Scientist: Which surface does this minibinder cover on its target, a putative bacterial transcriptional regulator?

The target sequence is MTTYQEADRWHAIADGTRRSILERLAAAGPCAVGELARGLPVSRPAVSQHLKVLKSAGLVCDRAEGTRRVYHLDPRGIQAMRDELDRFWARALTDFKQTVEQSMKEDR

The binder starts as SELVELQVFFFRADAQIVKENVETANRKELEQMLRNLERTAKNVEKAIKASDISKKEARRIRKKVSKTYKELKARILEALS

Here is the predicted structure of the unmutated complex.
């Protein structure tokens, strides 16, 4: 059982390369490091380091396939991020409504 | 629009999770995957409506999301049957 922190997940996706890795896994499914590196403008060692950060944040899992490590999305981390975004979206709409209502009062 | 792109990512991620797990998931997991897929599809639509993306881009995204959602919902329902 792995416990994930909200801040760690959001910091993990702050980097453009890590977002690209996640998008590739979402679009094409499980990939090995070399396969990811060929599709990105970064070195294989850089991709490997990014995957370690994503795995530590609970956004990807890996498994051994022979001599290769294959990475895929972690459903639990993706669900946690989605739930966090949904809460943020609901709060942002509430804050926007409050701002509009306050602006209307001030225009008087 | 950054919010549209983020919601499209979550929909694609949920879709890929269905593809990877639908054949081995238990009933509770299948039901959760369907709820997640439906929720993120709806969230993409909400994001589009709140955005200033072009009609052409909105149409492209809607078409792709609708096609994927229908296909994967059918696979989940078959696995539940």
């Amino acid at each position: 059982m792995t416990t994930y922190q909200e801040a760690d997940r959001w910091h993990a996706i702050a980097d453009g390369t890590r977002r690209s890795i996640l998008e590739r896994l979402a679009a094409a499914g499980p990939c090995a490091v070399g396969e990811l590196a060929r599709g990105l403008p970064v070195s294989r060692p850089a991709v490997s380091q990014h995957l370690k950060v994503l795995k530590s944040a609970g956004l990807v899992c890996d498994r051994a396939e022979g001599t290769r490590r294959v990475y895929h999305l972690d459903p639990r981390g993706i669900q946690a991020m989605r739930d966090e975004l949904d809460r943020f979206w609901a709060r942002a709409l509430t804050d926007f409504k409050q701002t509009v209502e306050q602006s209307m009062k001030e225009d008087r | 629009s950054e919010l549209v792109e983020l919601q499209v990512f979550f929909f694609r991620a949920d879709a890929q999770i269905v593809k990877e797990n639908v054949e081995t998931a238990n009933r509770k997991e299948l039901e959760q995957m369907l709820r997640n897929l439906e929720r993120t599809a709806k969230n993409v639509e909400k994001a589009i409506k709140a955005s200033d993306i072009s009609k052409k881009e909105a149409r492209r995204i809607r078409k792709k999301v609708s096609k994927t959602y229908k296909e994967l919902k059918a696979r989940i329902l078959e696995a539940l049957s």

Colleague: A mostly helical, hydrophobic patch including the target's L22, I78, M81, L85 and W89, with charged R82 and D86 alongside. The binder's first two helices lie against it. All structures and binding changes here are computed, not measured.

Scientist: Hypothetically, would F9E+F10D+Q16E make predicted binding worse or better?

Colleague: Far worse, by prediction, with no reliable pose. Binder F9 and F10 cover hydrophobic target residues, including L22 and M81, while Q16 meets A26. Burying carboxylates there is probably costly.

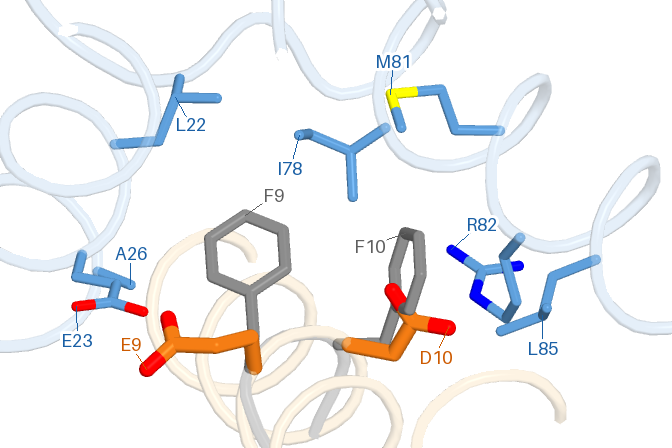
F10D and F9E overlaid on the parent pose near target L22 and M81, with old side chains gray, new ones orange and target residues blue. These views use one predicted model apiece and draw its polar contacts as dashes; the description keeps to bonds found in a majority of the models.

Scientist: Is Q7T+Q16R+R39K an upgrade?

Colleague: Yes, a predicted upgrade, and it becomes the parent sequence. Binder R16 adds hydrogen bonds to the target's A26 and A27 backbone and reaches L73. T7 meets target W89, and K39 preserves the salt bridge to target D86. Arginine suits exposed carbonyls, but no mutation earns the credit alone.

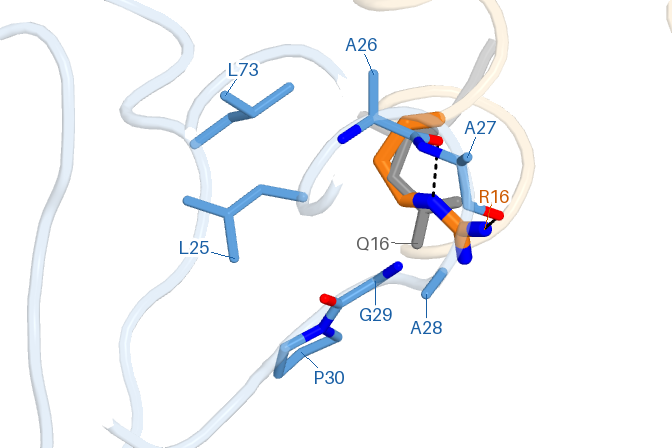
Q16R beside target A26, A27 and L73.

Scientist: Is complex formation favoured or disfavoured by L6A+A50D?

Colleague: Disfavoured in the model. Shortening binder L6 loses the target's W10, and D50 only grazes target L93, where alanine rested. Either loss of hydrophobic contact could matter.

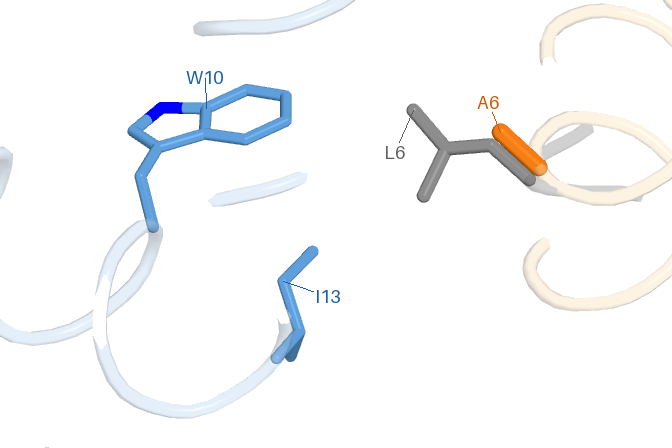
L6A near target W10 and I13.

Scientist: Relative to the parent sequence, would E5K be expected to raise or lower binding?

Colleague: Neither; it is predicted to stay about the same. Neither side chain holds a steady target contact at this first-helix position, so the parent sequence stands.

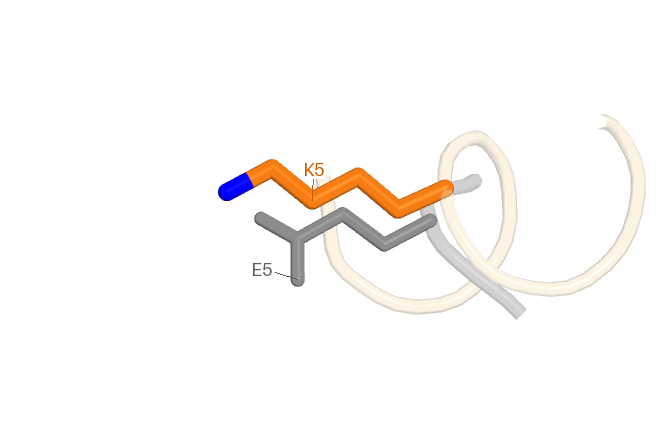
E5K, with no target residue close enough to draw.

Scientist: How does L3R+F10Y+R16K look for predicted binding?

Colleague: Very poor in the model, with no dependable pose. The mutant puts charge where binder L3 meets target L93, adds a hydroxyl near target M81 and L85, and removes R16's hydrogen-bonding guanidinium. Any could contribute.

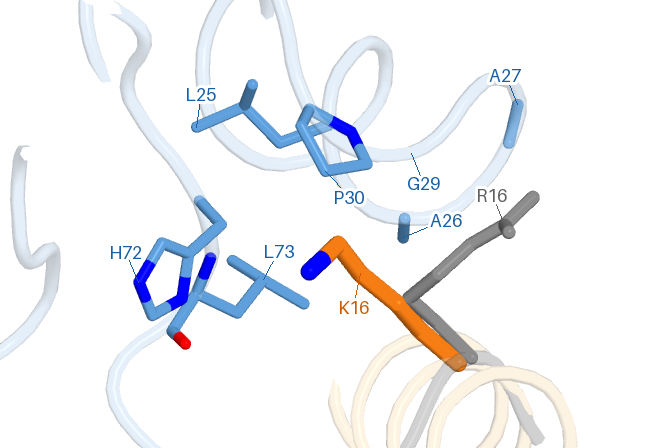
R16K overlaid on the parent pose near target A26 and A27.

Scientist: Would F9H+D14Q+I17R make the binder worse or better?

Colleague: Much worse, the model suggests, and its placement is uncertain. Binder F9 and I17 both touch the target's I78, which probably suits polar replacements badly. Glutamine also cannot reproduce D14's salt bridge to target R82.

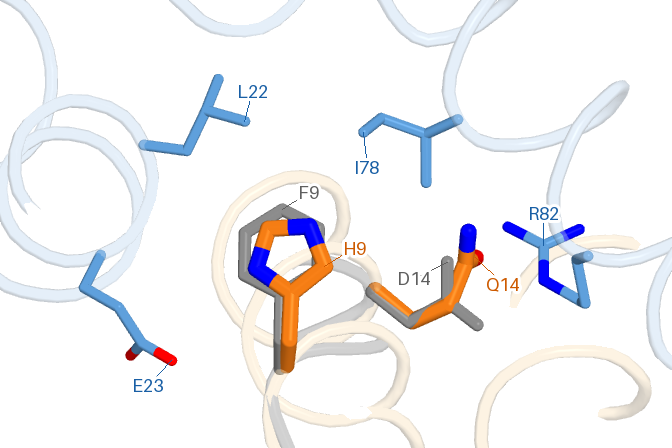
F9H and D14Q overlaid on the parent pose near target L22, E23, I78 and R82.

Scientist: Would D14F+E20T+A50G count as an upgrade?

Colleague: No, a predicted downgrade, in a different pose. Binder position 14 trades its salt bridge with target R82 for contact with A14 and R19. T20 leaves target P30, and G50 loses target L93. The rearrangement obscures individual effects.

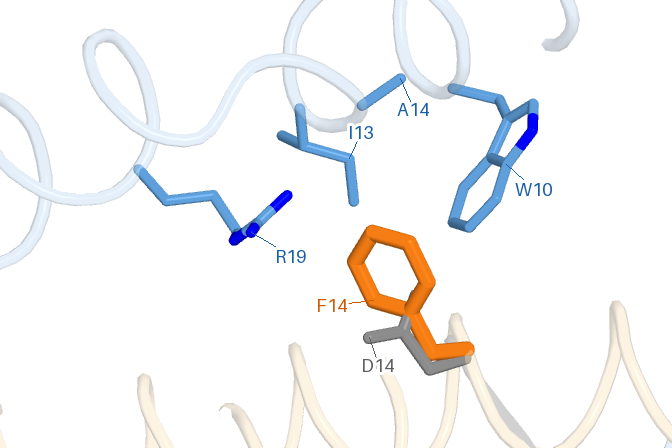
D14F near target A14 and R19, with the old binder overlaid on the new pose.

Scientist: Does T7Q+L72I favour or disfavour the complex?

Colleague: It favours it computationally, and both mutations carry forward. The restored Q7 only brushes target L85, and I72, in the third helix, has no steady target contact. Elsewhere, binder L6, F10 and A50 gain target L85, R82 and W89, respectively, perhaps through subtle reseating.

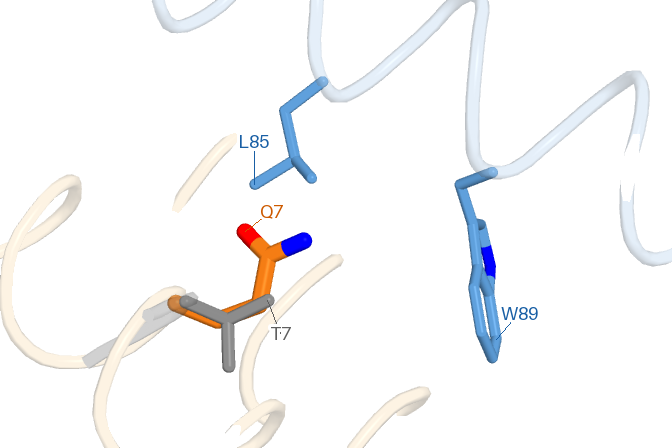
T7Q near target L85 and W89.

Scientist: Would Q7A+I17T+N36Q be expected to raise or lower binding?

Colleague: Lower it sharply, by prediction. Binder A7 touches target W89 and Q36 stays against R82, but T17 loses the target's P75 and I78. Threonine may be too small and polar there, though this mutant doesn't isolate it.

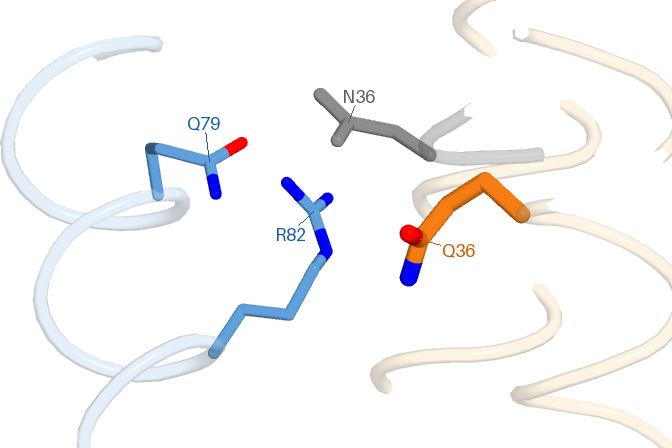
N36Q beside target Q79 and R82.

Scientist: What is the outlook for A13Y+E20L?

Colleague: Very poor; predicted binding deteriorates. Binder Y13 reaches the target's L73, while R16 loses both L73 and G29, suggesting that the ring crowds it out. L20 also gives up target P30.

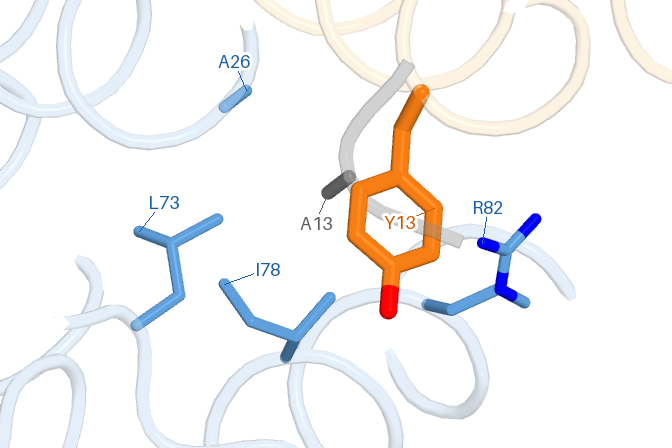
A13Y among target A26, L73, I78 and R82.

Scientist: Hypothetically, is modelled binding worse or better with F10I?

Colleague: Better, by prediction, giving a new parent sequence. Phenylalanine touches the target's I78, M81, R82 and L85, whereas isoleucine keeps only M81. However, binder A13 now meets target I78, and R12 forms a salt bridge with target E23. A smaller hydrophobic side chain may let the helix settle more snugly.

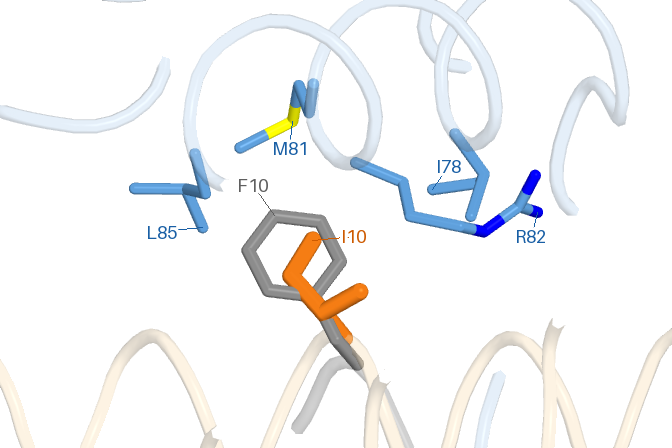
F10I among target I78, M81, R82 and L85.

Scientist: Is R16Y an upgrade?

Colleague: No, a large predicted downgrade. Tyrosine still touches the target's A26 and G29, but loses L73 and the backbone hydrogen bonds. Binder R12's salt bridge goes too. As a lone mutation, it suggests arginine anchors this edge.

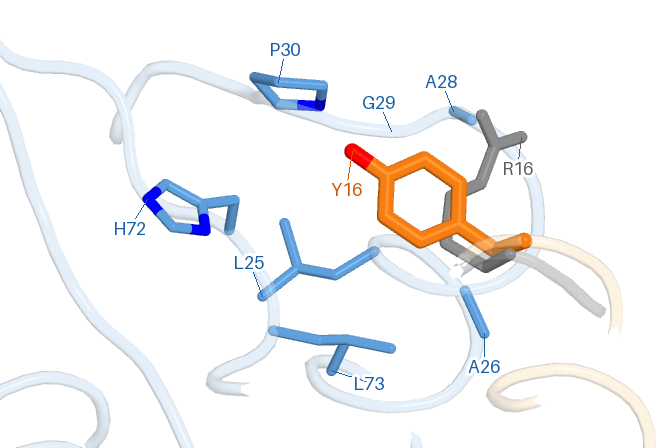
R16Y near target A26, G29 and L73.

Scientist: Is complex formation favoured or disfavoured by N36D?

Colleague: Disfavoured, according to the model, even though this second-helix residue turns its hydrogen bond with target R82 into a salt bridge. Binder D14 already pairs with that arginine, so another carboxylate may add repulsion and desolvation costs.

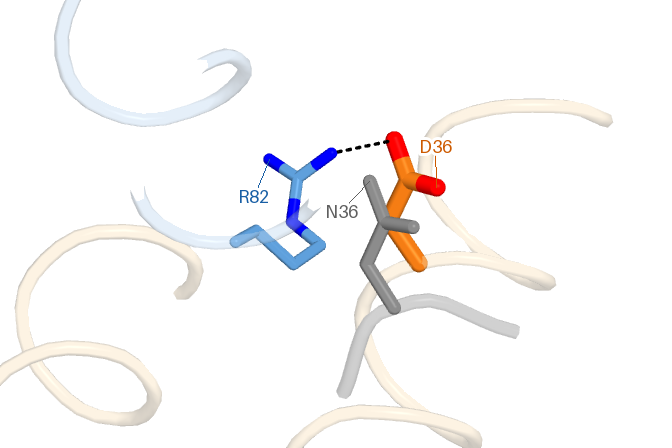
N36D beside target R82.

Scientist: Against the parent sequence, is A13P predicted to raise or lower binding?

Colleague: Lower it greatly, most likely; no trustworthy pose emerges from the prediction. Binder A13 rests against target I78, midway along the first helix. Proline lacks a backbone amide hydrogen and probably distorts that helix.

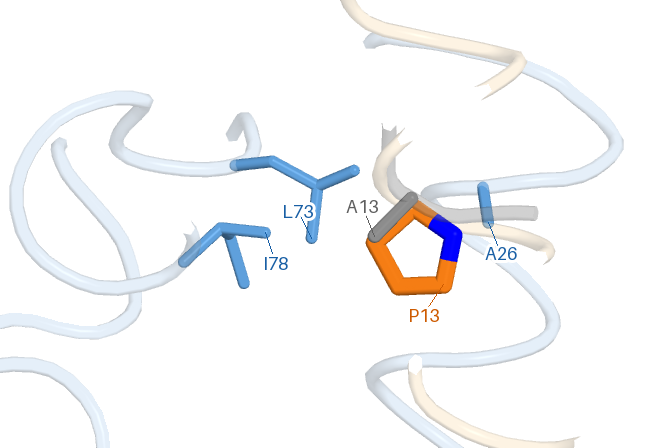
A13P overlaid near target A26, L73 and I78.

Scientist: How does E5D look?

Colleague: Unremarkable, with predicted binding about unchanged, so E5 stays. In this parent sequence it forms a salt bridge with the target's R19, which the shorter aspartate hardly reaches. That pairing seems dispensable.

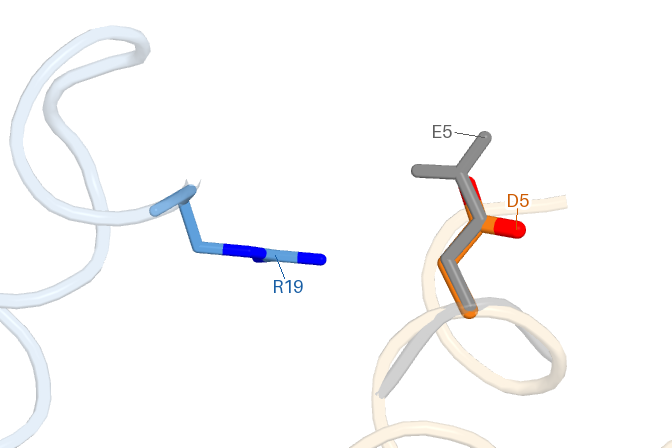
E5D near target R19.

Scientist: Would I17K+A47V make computed binding worse or better?

Colleague: Far worse, as modelled. Binder V47 keeps alanine's contact with target W89, but K17 loses target P75 and I78, and nearby contacts fall away. This echoes the mutant containing I17T, though neither tests position 17 alone.

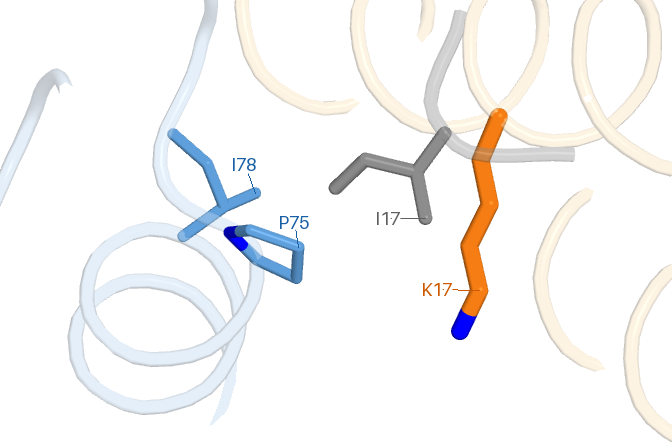
I17K near target P75 and I78.

Scientist: Does A13K+R16Y+N36A amount to an upgrade?

Colleague: No, a steep predicted downgrade without a credible pose. R16Y is already damaging alone. The mutant also puts a long, charged side chain by the target's I78 and removes binder N36's means of hydrogen bonding to target R82.

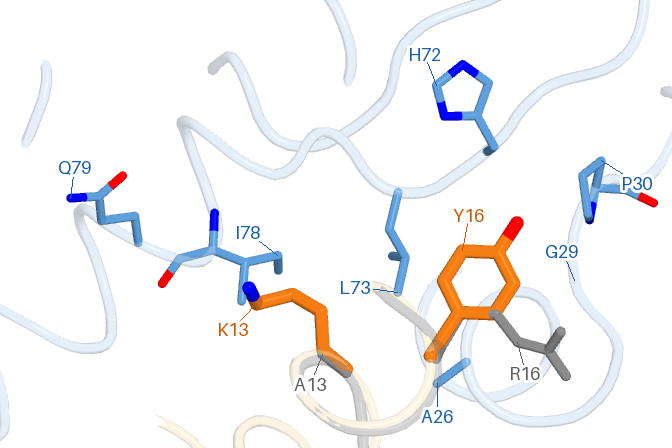
R16Y and A13K overlaid on the parent pose near target A26, L73 and I78.

Scientist: Is the complex favoured or disfavoured by Q7M+N36W+N43A?

Colleague: Strongly disfavoured in prediction. Binder M7 gains firmer contact with target L85 and W89, but W36 loses the hydrogen bond to target R82, and A43 the one to D86. Extra hydrophobic contact apparently fails to compensate.

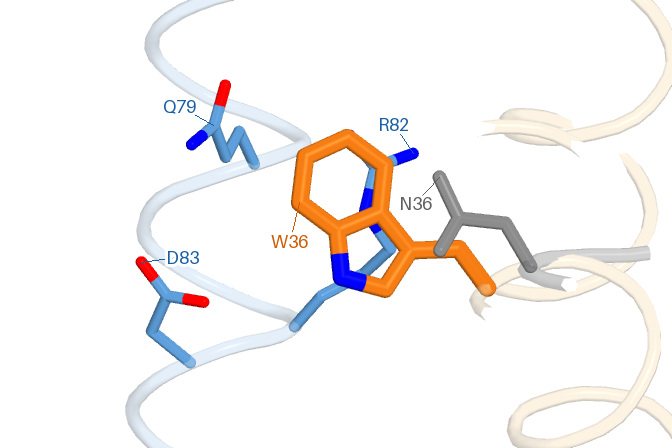
N36W near target Q79, R82 and D83.

Scientist: Which design is best overall?

Colleague: The one carrying F10I+Q16R+R39K+L72I, predicted to bind far better than the start, with a confidently modelled interface.

Its sequence is SELVELQVFIFRADARIVKENVETANRKELEQMLRNLEKTAKNVEKAIKASDISKKEARRIRKKVSKTYKEIKARILEALS

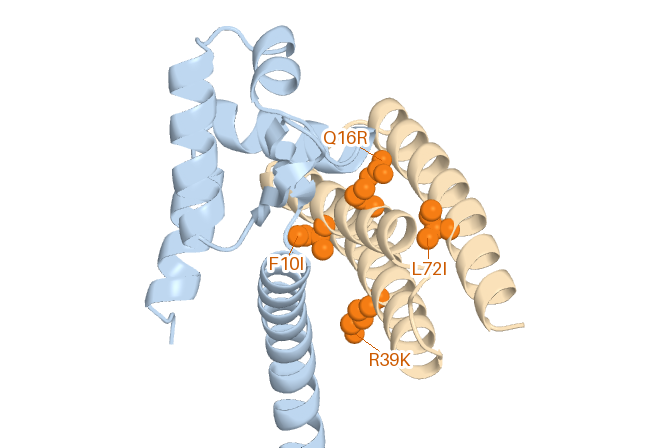
The final complex, with the target pale blue, the binder pale orange and side chains differing from the start as orange spheres.

Scientist: So what does this target want from a binder?

Colleague: The predictions favour a hydrophobic first-helix face: binder L6 against target W10 and L85, F9 against L22 and I78, a compact I10 against M81, and I17 against P75 and I78, with a small alanine at 13. Around it, they favour binder R16 reaching the target's A26 and A27 backbone, D14 and neutral N36 engaging target R82, and N43 bonding to target D86. The clearest evidence is for positions 10, 16 and 36, each changed alone, while position 5 is tolerant. Avoid charge on the hydrophobic face, proline or bulk at 13, tyrosine at 16 and an acid at 36.